# Reading the interface between a nanobody and a DUF4288 protein

A tyrosine on one of the target's strands is the landmark of this site, touched by the starting nanobody's CDR1, CDR3 and framework alike. The target is a DUF4288 domain-containing protein from Streptomycetaceae, possibly just one domain of it. All structures and outcomes here were computed, so read every effect on binding as a prediction.

Target: MGGEWVGGEWYVLVEAAYSVTDQAWTLKEKIHVGGYEQAVARAREVCLSYRHGEGCGHNVFRLSETSWMVDVTYSTWSTDPEGPRTLSVQHFRVTVAELVTTREPAPAEPPEGAPRKGRLRRAFGG

Starting nanobody: QVQLQESGGGLVQAGGSLRLSCAASGSVDDITLMGWYRQAPGKQREFVAISLGQELYYAGSVKGRFTISRDNAKNTVYLQMNSLEPEDTAVYYCNVFADFRLYWGQGTQVTVSA

Here is the predicted structure of the unmutated complex.
Amino acid sequence: MGGEWVGGEWYVLVEAAYSVTDQAWTLKEKIHVGGYEQAVARAREVCLSYRHGEGCGHNVFRLSETSWMVDVTYSTWSTDPEGPRTLSVQHFRVTVAELVTTREPAPAEPPEGAPRKGRLRRAFGG
Amino acid sequence: QVQLQESGGGLVQAGGSLRLSCAASGSVDDITLMGWYRQAPGKQREFVAISLGQELYYAGSVKGRFTISRDNAKNTVYLQMNSLEPEDTAVYYCNVFADFRLYWGQGTQVTVSA
């Protein structure tokens, strides 16, 4: 039986670039909360404090009632007029979403001729 | 947790060159910024160079003489310092922004004699 539609299961999703250079947006978190209002409250907390580190600042932009973009900033502490004082070093999106269906993956089949269960690695590996 | 290991400092005559390296190790999934700062005796730590994505930034006092580069596969940042002057004498620190945190190295001494 495939996945079933479920209702009332609300999540906060966090998507971030894996790197600021070229990485696609990656789903970093699926935070189960339960109710919609609770998910909105949790999303606000995530926007303000998700993985907050020393020296980080942020700008939080509301995109919709259920989605936000967070711009994480780094202070260079530079007084040099040639250098930047603040840089955007990370972006992430926070979204309140309802889980509507789920299906567990089947276990991967081993390649034909692969060893049966047990130790598959060589004594040395790298 | 990330450890930073600087190397390449030392004593050099004015007009000479040095190349600093800083390797990041530990469980670091994404490094977004790597950079160099320096602190001379009696002065505040100052910005030297930053690599962020495809962007490179330099302090005016080193532009044209210093070149920052990085090897993302090795999580290593370099600072090529050419045409060194006595005023470049300082402890040079690398820093890294990774996983929403800022890390600093322990510093390497660069001394430029007249």
């Amino acid at each position: 039986m495939g996945g079933e539609w479920v209702g009332g299961e609300w999540y906060v999703l966090v998507e971030a670039a894996y790197s600021v250079t070229d990485q696609a947006w990656t789903l970093k978190e699926k935070i189960h909360v339960g109710g919609y209002e609770q998910a909105v409250a949790r999303a606000r907390e995530v926007c303000l404090s998700y993985r907050h580190g020393e020296g980080c600042g942020h700008n939080v932009f509301r995109l919709s009632e259920t989605s936000w973009m967070v711009d994480v900033t780094y202070s260079t502490w530079s007084t040099d007029p040639e250098g930047p004082r603040t840089l955007s070093v990370q972006h992430f999106r926070v979204t309140v979403a309802e889980l509507v269906t789920t299906r567990e993956p089947a276990p991967a089949e081993p390649p034909e001729g692969a060893p049966r269960k047990g130790r598959l690695r060589r004594a040395f590996g790298g | 947790q990330v450890q930073l290991q600087e190397s390449g400092g030392g004593l050099v005559q004015a007009g000479g060159s040095l190349r600093l390296s800083c390797a990041a190790s530990g469980s670091v999934d994404d490094i977004t910024l790597m950079g160099w700062y320096r602190q001379a005796p009696g002065k505040q730590r100052e910005f030297v160079a930053i690599s962020l994505g495809q962007e490179l930034y330099y302090a005016g006092s080193v532009k044209g003489r210093f070149t920052i580069s990085r090897d993302n596969a090795k999580n290593t940042v370099y600072l090529q310092m050419n045409s060194l002057e006595p005023e470049d004498t300082a402890v040079y620190y690398c820093n890294v922004f990774a996983d929403f945190r800022l890390y600093w190295g322990q510093g390497t001494q660069v001394t430029v004699s007249a």

Numbering runs sequentially along each chain, with no antibody scheme. Every swap was in the nanobody. Each mutant was built on and compared with the best design so far, and its swaps were kept only where noted.

## CDR3 and its neighbors on the strands

The first mutant combined Phe97Lys and Leu102Phe in CDR3. Phe97 had rested against the target's Cys56 and Val89, and Leu102 against that landmark, Tyr74. The result was a large predicted loss, with no reliable binding pose. Burying a charge on a nonpolar patch is costly, so lysine is a plausible culprit, though the larger ring at 102 could also have interfered.

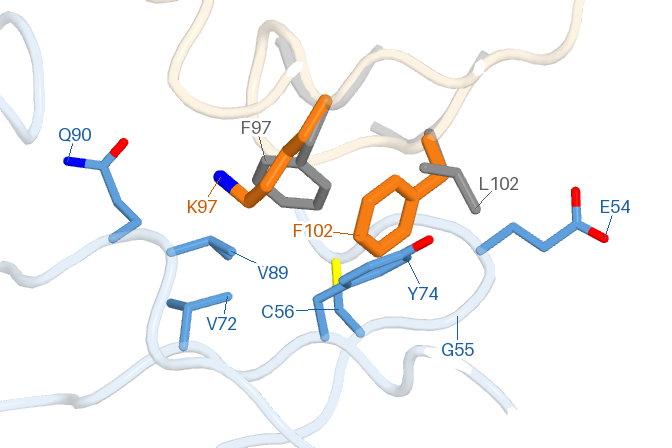
Leu102Phe and Phe97Lys overlaid on the earlier pose near target Cys56, Tyr74 and Val89, with old side chains gray, new ones orange and target residues blue. These views use one predicted model apiece and draw its polar contacts as dashes; only those that persist from model to model count as bonds in the text.

Thr32Ile came with Tyr57Lys. In CDR1, Thr32 had touched target Val20 and hydrogen-bonded to the Val89 backbone, while Tyr57 in CDR2 lay on target Pro84 and Leu87. This mutant was predicted to bind more weakly and could not be placed with confidence. Losing either the threonine hydroxyl or the tyrosine ring might explain that.

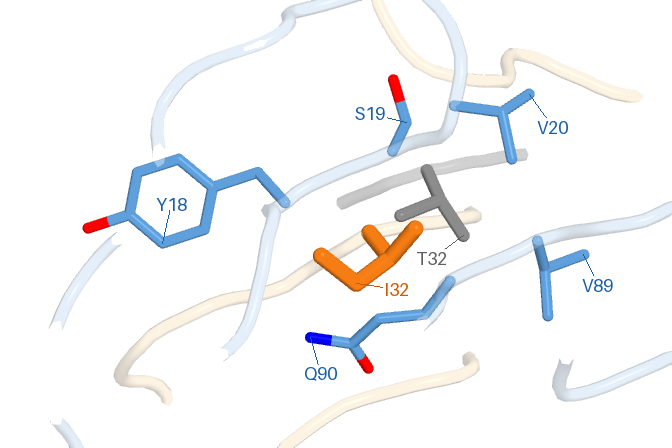
Thr32Ile beside target Val20 and Val89.

Asp29Trp and Gly53Arg replaced an aspartate with a backbone hydrogen bond to target Tyr18 and a glycine that only grazed target Val20. The pair gave a predicted gain and became the best design so far. Trp29 found no stable partner, but Arg53 packed against target Ser19 and hydrogen-bonded to the Val89 backbone. Nearby contacts shifted too, with the nanobody's Phe97 reaching target Gln90 and its Asp30 leaving Tyr18. Arginine's reach may have helped, but neither swap was tested alone.

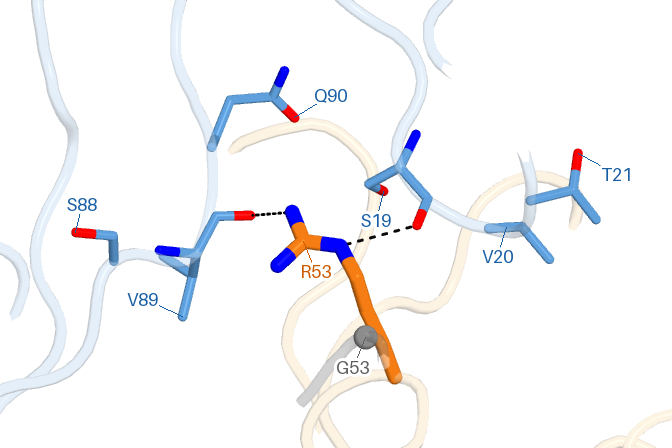
Gly53Arg near target Ser19, Val20 and Val89.

## The CDR3 tip and CDR1

Tyr57Gln, Phe100Val and Arg101Trp were made together. Tyr57 had covered target Pro84 and Leu87, and Arg101 had brushed target His52. Phe100 had packed against target Ala16, Tyr50, Gln90 and Phe92, with a backbone hydrogen bond to the target's Gly53. Predicted binding was much weaker, and no dependable pose emerged. Stripping aromatic rings from separate patches may have removed too much contact surface.

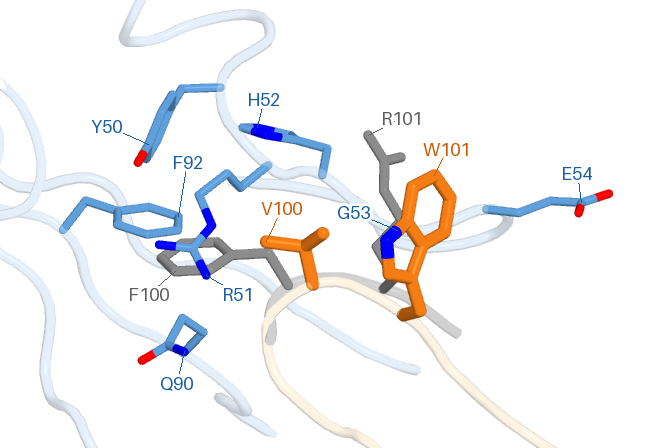
Phe100Val and Arg101Trp near target Tyr50, His52, Gln90 and Phe92.

Glu55Gln changed a residue with no lasting target contact, while Phe100Glu replaced the same ring beside target Tyr50 and Phe92. Predicted binding was essentially unchanged, and the swaps were not kept. Gln55 stayed out of contact. Glu100 formed salt bridges with target Lys28 and Arg51, hydrogen-bonded to Gln90 and still touched Phe92. Charge pairing apparently made up for the lost aromatic packing.

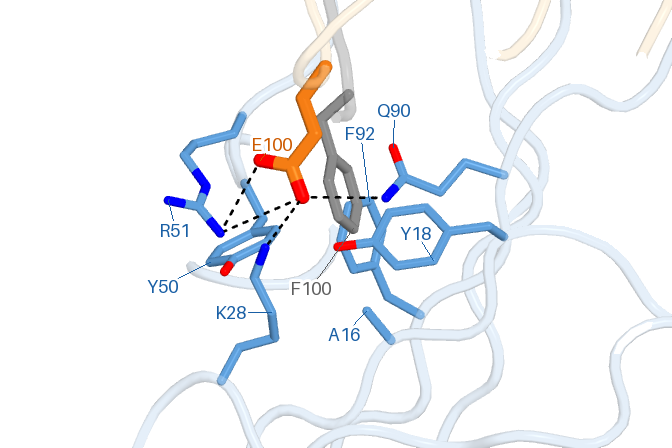
Phe100Glu among target Lys28, Arg51, Gln90 and Phe92.

Thr32Tyr, Phe100Tyr and Arg101Tyr put tyrosines in both loops. Thr32 had been touching target Ser19, Phe100 the patch around Tyr50 and Phe92, and Arg101 just the edge of His52. A predicted loss followed. Tyr32 reached the target's Ala17 backbone, and Tyr100 and Tyr101 both settled against His52. However, position 100 left target Ala16 and Tyr50, and the nanobody's Asn95 stopped packing on Tyr74. The added bulk may have disturbed the fit.

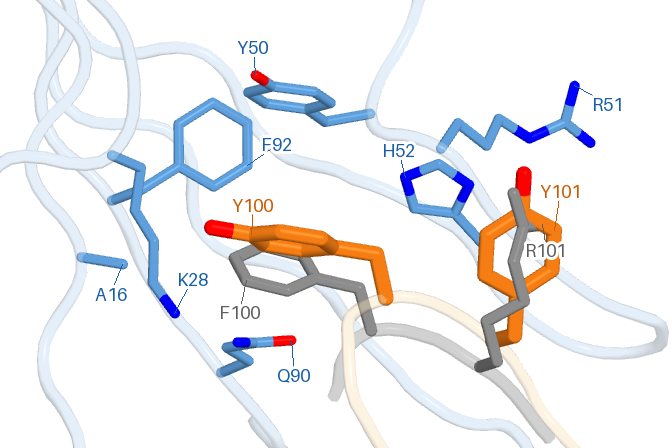
Phe100Tyr and Arg101Tyr around target Tyr50, His52 and Phe92.

Asp30Leu and Asn95Tyr each replaced a small polar side chain. Asp30 had hydrogen-bonded to target Ser19, and Asn95 had both packed against and hydrogen-bonded to target Tyr74. The mutant was predicted to bind far more weakly, without a trustworthy pose. Leucine's side chain cannot hydrogen-bond, and a tyrosine may not fit in the space next to Tyr74.

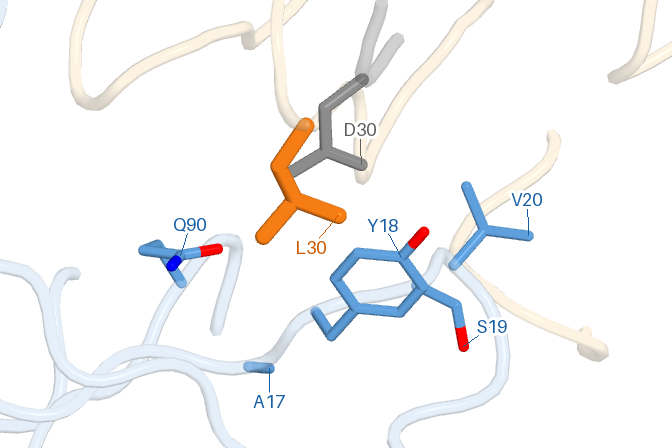
Asp30Leu beside target Tyr18, Ser19 and Val20.

Thr32Ser, Asp99Asn and Phe100Glu came next. Thr32 had leaned on target Ser19, Asp99 had skimmed Lys28, and Phe100 had occupied the patch by Tyr50 and Phe92. This was a large predicted gain, and all three swaps entered the best design so far.

Ser32 hydrogen-bonded to the target's Val89 backbone, while Asn99 had no consistent contact. Glu100 formed a salt bridge with target Lys28, hydrogen-bonded to Tyr18 and packed against Tyr18 and Phe92. The nanobody's Asp30 also gained packing on Tyr18 and Ser19 and a hydrogen bond to the Val20 backbone. Since Phe100Glu had made little difference alongside Glu55Gln, the benefit probably needed its new companions. Perhaps the smaller serine let CDR1 sit closer.

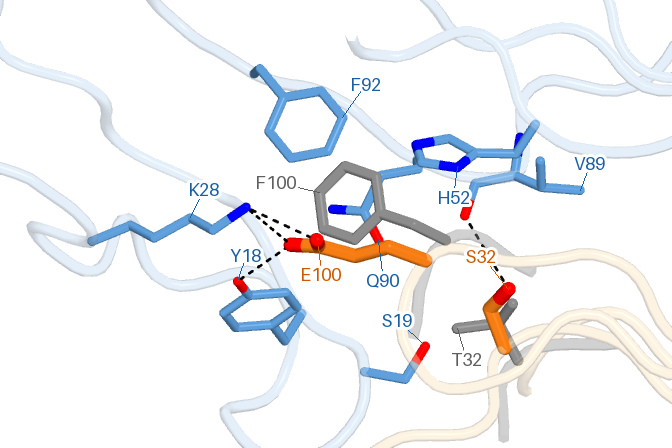
Phe100Glu and Thr32Ser near target Tyr18, Lys28, Val89 and Phe92.

## CDR2 and the Leu87–Val89 patch

Ser32Arg and Leu52Arg altered the serine bonded to the target's Val89 backbone and the leucine lying across target Leu87 and Val89. Predicted binding fell sharply. Arg32 hydrogen-bonded to the target backbone at Ala17 and Val89, and Arg52 did so at Ser88 but no longer packed on Val89. The nanobody's Asp30 and Arg53 both lost contacts around target Ser19. The long side chains seem to have made new bonds at their neighbors' expense.

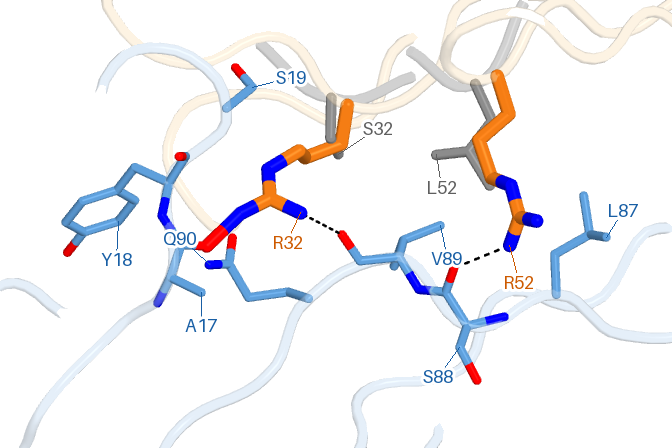
Ser32Arg and Leu52Arg near target Ala17, Leu87, Ser88 and Val89.

Ile31Glu, Ile50Met and Phe97Leu changed all three CDRs. Ile31 had hardly reached target Ser19, Ile50 had packed against Tyr74 and Leu87, and Phe97 had spanned Cys56, Val72, Val89 and Gln90. The mutant was predicted to bind much more weakly and had no convincing pose. Methionine and leucine are still hydrophobic, so shape may matter here, although the new charge at 31 could equally be responsible.

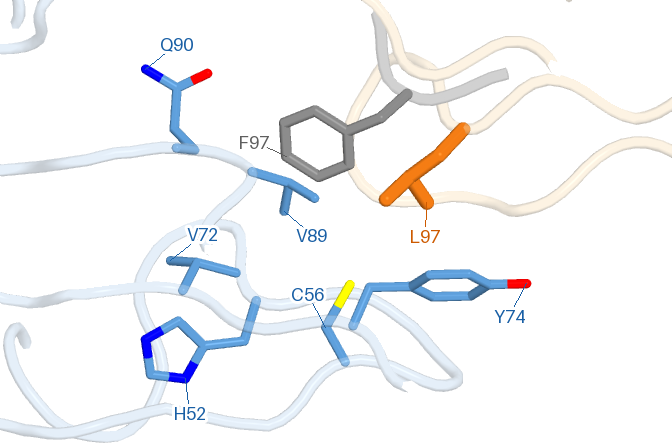
Phe97Leu among target Cys56, Val72, Val89 and Gln90.

Arg53Tyr, Phe97Tyr and Glu100Phe were then combined. Arg53 had hydrogen-bonded to target Ser19, Gln23 and the Val89 backbone, Phe97 had covered the patch around Val72, and Glu100 had engaged Tyr18 and Lys28. The predicted loss was large. Tyr53 kept the Val89 bond but left Gln23, Tyr97 left Val72, and Phe100 packed against target Arg51, Gln90 and Phe92 with no salt bridge. The nanobody's Trp29 and Asp30 lost contacts too, suggesting that the damage spread to CDR1.

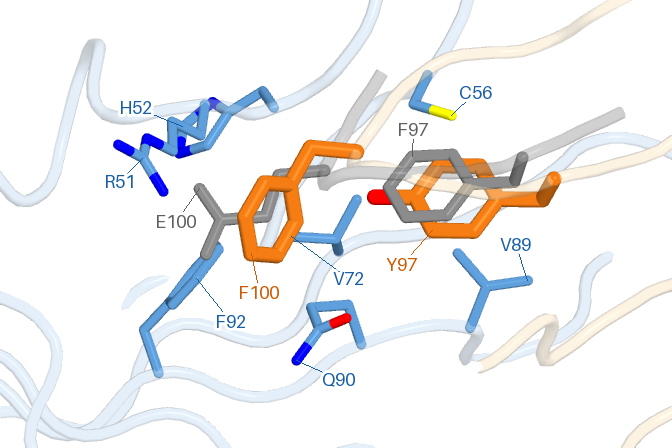
Glu100Phe and Phe97Tyr near target Arg51, Val72, Gln90 and Phe92.

Ser32Tyr and Leu52Phe put rings in place of the serine at the target's Val89 backbone and the leucine on Leu87 and Val89. Much weaker binding was predicted. Phe52 kept leucine's partners, but Tyr32 traded the backbone bond for packing on target Tyr18. The nanobody's Trp29 lost Tyr18, and its Asp30 lost Ser19. Crowding by Tyr32 would explain this, though Phe52 cannot be cleared.

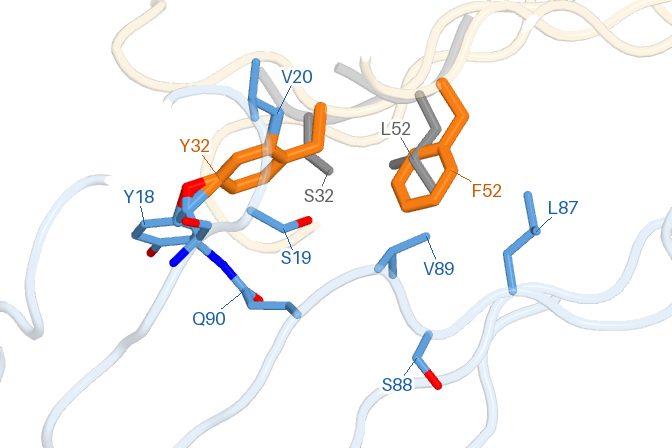
Leu52Phe and Ser32Tyr beside target Tyr18, Leu87 and Val89.

Arg53Gln and Arg101Met removed an arginine bonded to target Ser19, Gln23 and Val89, and another that only glanced off His52. Predicted binding stayed about level, so the best design so far stood. Gln53 merely packed against target Gln23, and Met101 brushed Arg51 and His52. Arg53's hydrogen bonds were evidently worth less than they looked, perhaps because water can satisfy the same groups.

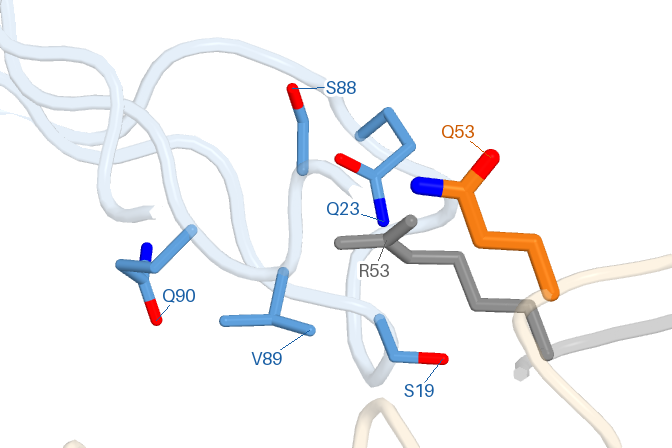
Arg53Gln near target Ser19, Gln23 and Val89.

Leu52Val, Arg53Lys and Glu100Ser each shortened a side chain. Leu52 had packed on target Leu87 and Val89, Arg53 had reached Ser19 and Gln23, and Glu100 had held Tyr18 and Lys28. Together they produced a large predicted loss. Val52 scarcely reached its patch, Lys53 touched target Ser19 and hydrogen-bonded to His91, and Ser100 bonded only to Gln90. Given that glutamine was tolerated at 53, the lost packing at 52 and salt bridge at 100 are the likelier causes.

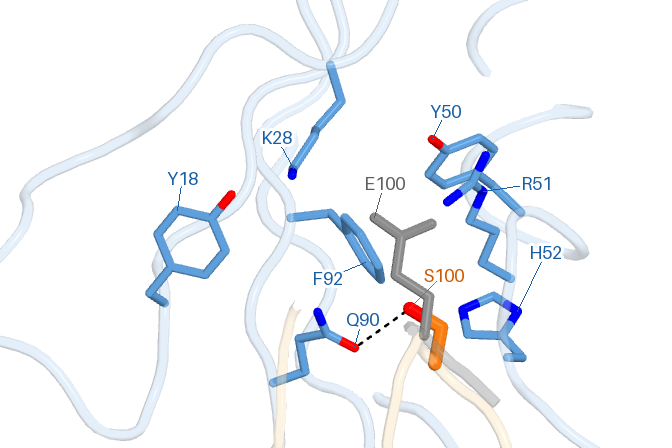
Glu100Ser near target Tyr18, Lys28 and Gln90.

## Around Tyr74, Lys28 and the Tyr18 loop

Ile31Val and Leu33Asp changed CDR1, where Ile31 had grazed target Ser19 and Leu33 had nestled against Tyr74 and Val89. This mutant was predicted to bind far more weakly, and its placement was uncertain. The valine swap is mild, so the likelier problem was a carboxylate pressed against a nonpolar surface.

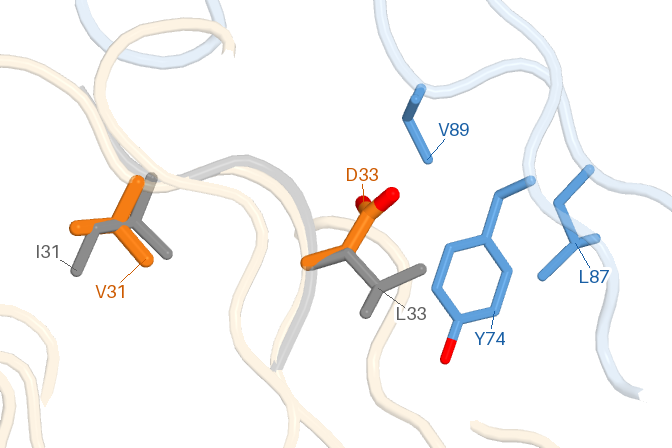
Leu33Asp and Ile31Val overlaid on the earlier pose near target Tyr74, Leu87 and Val89.

Leu52Lys and Glu100Lys replaced the leucine on target Leu87 and Val89 and the glutamate paired with target Lys28. A steep predicted loss came with no reliable pose. Either swap could account for it, since one put a charge on a hydrophobic patch and the other presumably turned attraction to Lys28 into repulsion.

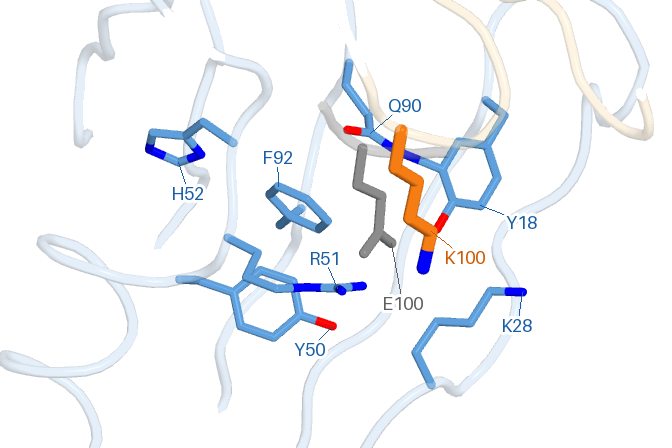
Glu100Lys near target Tyr18, Lys28 and Arg51.

Asp30Gly was paired with Arg101Trp. Asp30 had packed against target Tyr18 and Ser19 and hydrogen-bonded to the backbone of Ser19 and Val20, whereas Arg101 had only brushed His52. Predicted binding weakened greatly. Gly30 kept just a faint touch on Tyr18, while Trp101 gained packing on target Arg51, His52 and Gly53. That extra surface apparently could not replace the aspartate's hold on the loop, and glycine may also have loosened CDR1.

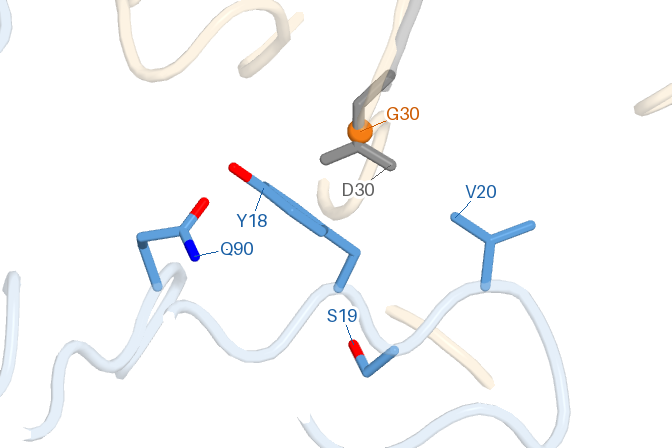
Asp30Gly beside target Tyr18, Ser19 and Val20.

Ile31Tyr and Leu33Glu revisited the isoleucine at the edge of target Ser19 and the leucine on Tyr74 and Val89. The outcome was a large predicted loss, with no credible pose. As with aspartate, an acid at 33 probably suited this hydrophobic spot poorly, although position 31 changed both times as well.

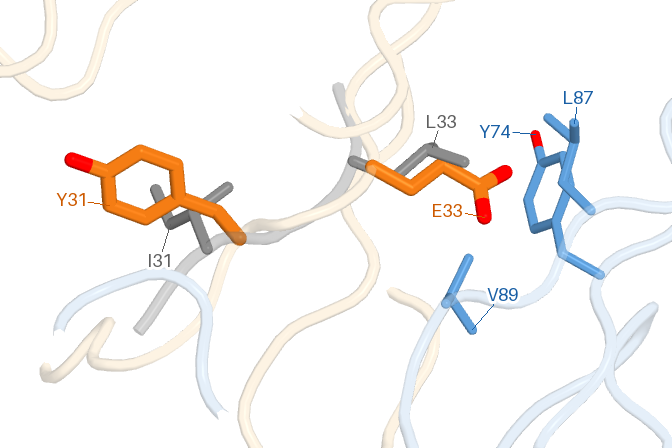
Leu33Glu and Ile31Tyr overlaid on the earlier pose near target Tyr74, Leu87 and Val89.

Asp30His and Ile50Leu altered the aspartate gripping the target's Tyr18–Val20 loop and the isoleucine against Tyr74 and Leu87. The mutant was predicted to bind more weakly. His30 packed on Tyr18 and hydrogen-bonded to its backbone but lost Ser19 and Val20, and Leu50 touched only Leu87. Each replacement seems to have preserved just part of the original fit.

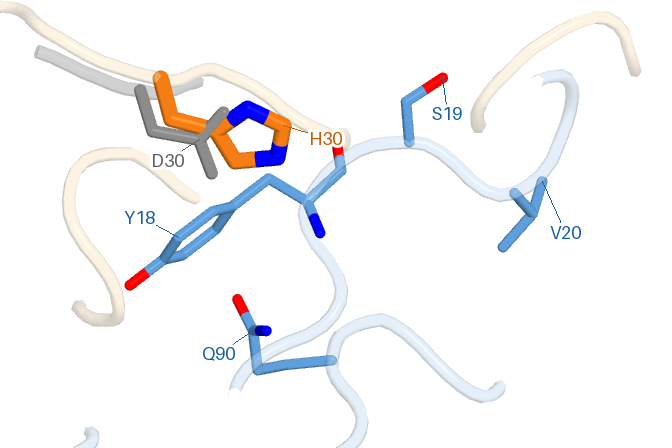
Asp30His near target Tyr18, Ser19 and Val20.

## What this target wants

The best design overall carried Asp29Trp, Thr32Ser, Gly53Arg, Asp99Asn and Phe100Glu. It had a confidently modeled interface and was predicted to bind much more tightly than the starting nanobody.

Its sequence: QVQLQESGGGLVQAGGSLRLSCAASGSVWDISLMGWYRQAPGKQREFVAISLRQELYYAGSVKGRFTISRDNAKNTVYLQMNSLEPEDTAVYYCNVFANERLYWGQGTQVTVSA

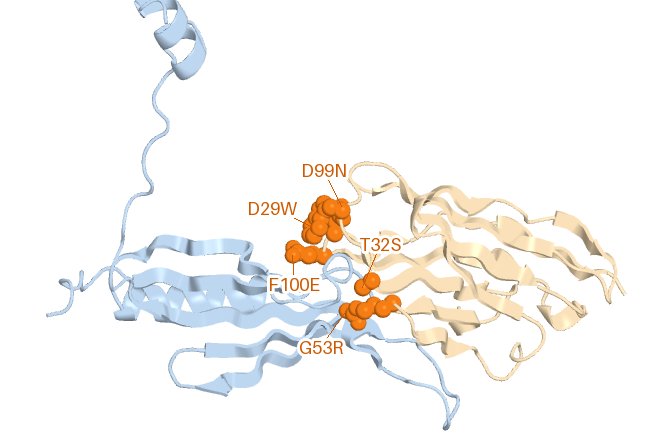
The whole final complex, with the target pale blue, the nanobody pale orange and side chains that differ from the start as orange spheres.

Because swaps always came in groups, preferences at single positions are inferences. The predictions favor a hydrophobic center, with the nanobody's Leu33, Ile50, Leu52, Phe97 and Leu102 covering target Cys56, Val72, Tyr74, Leu87 and Val89. The nanobody's Tyr37 and Asn95 add hydrogen bonds to target Tyr74, and its Tyr57 covers Pro84 and Leu87. Every mutant that changed any of these nanobody residues was a predicted loss, even when the replacement was similar.

Around that center, the predictions favor well-placed polar side chains on the nanobody: aspartate at 30 for the backbone of target Ser19 and Val20, a small serine at 32 for the Val89 backbone, and glutamate at 100 for Lys28 and Tyr18, together with Ser32 and Asn99. Positions 53 and 101 look more forgiving, having accepted glutamine and methionine.

The changes to avoid, on these predictions, are charges at 33, 52 or 97, bulk at 32, a positive charge at 100, and new contacts that cost CDR1 its hold on the target's Tyr18–Val20 loop.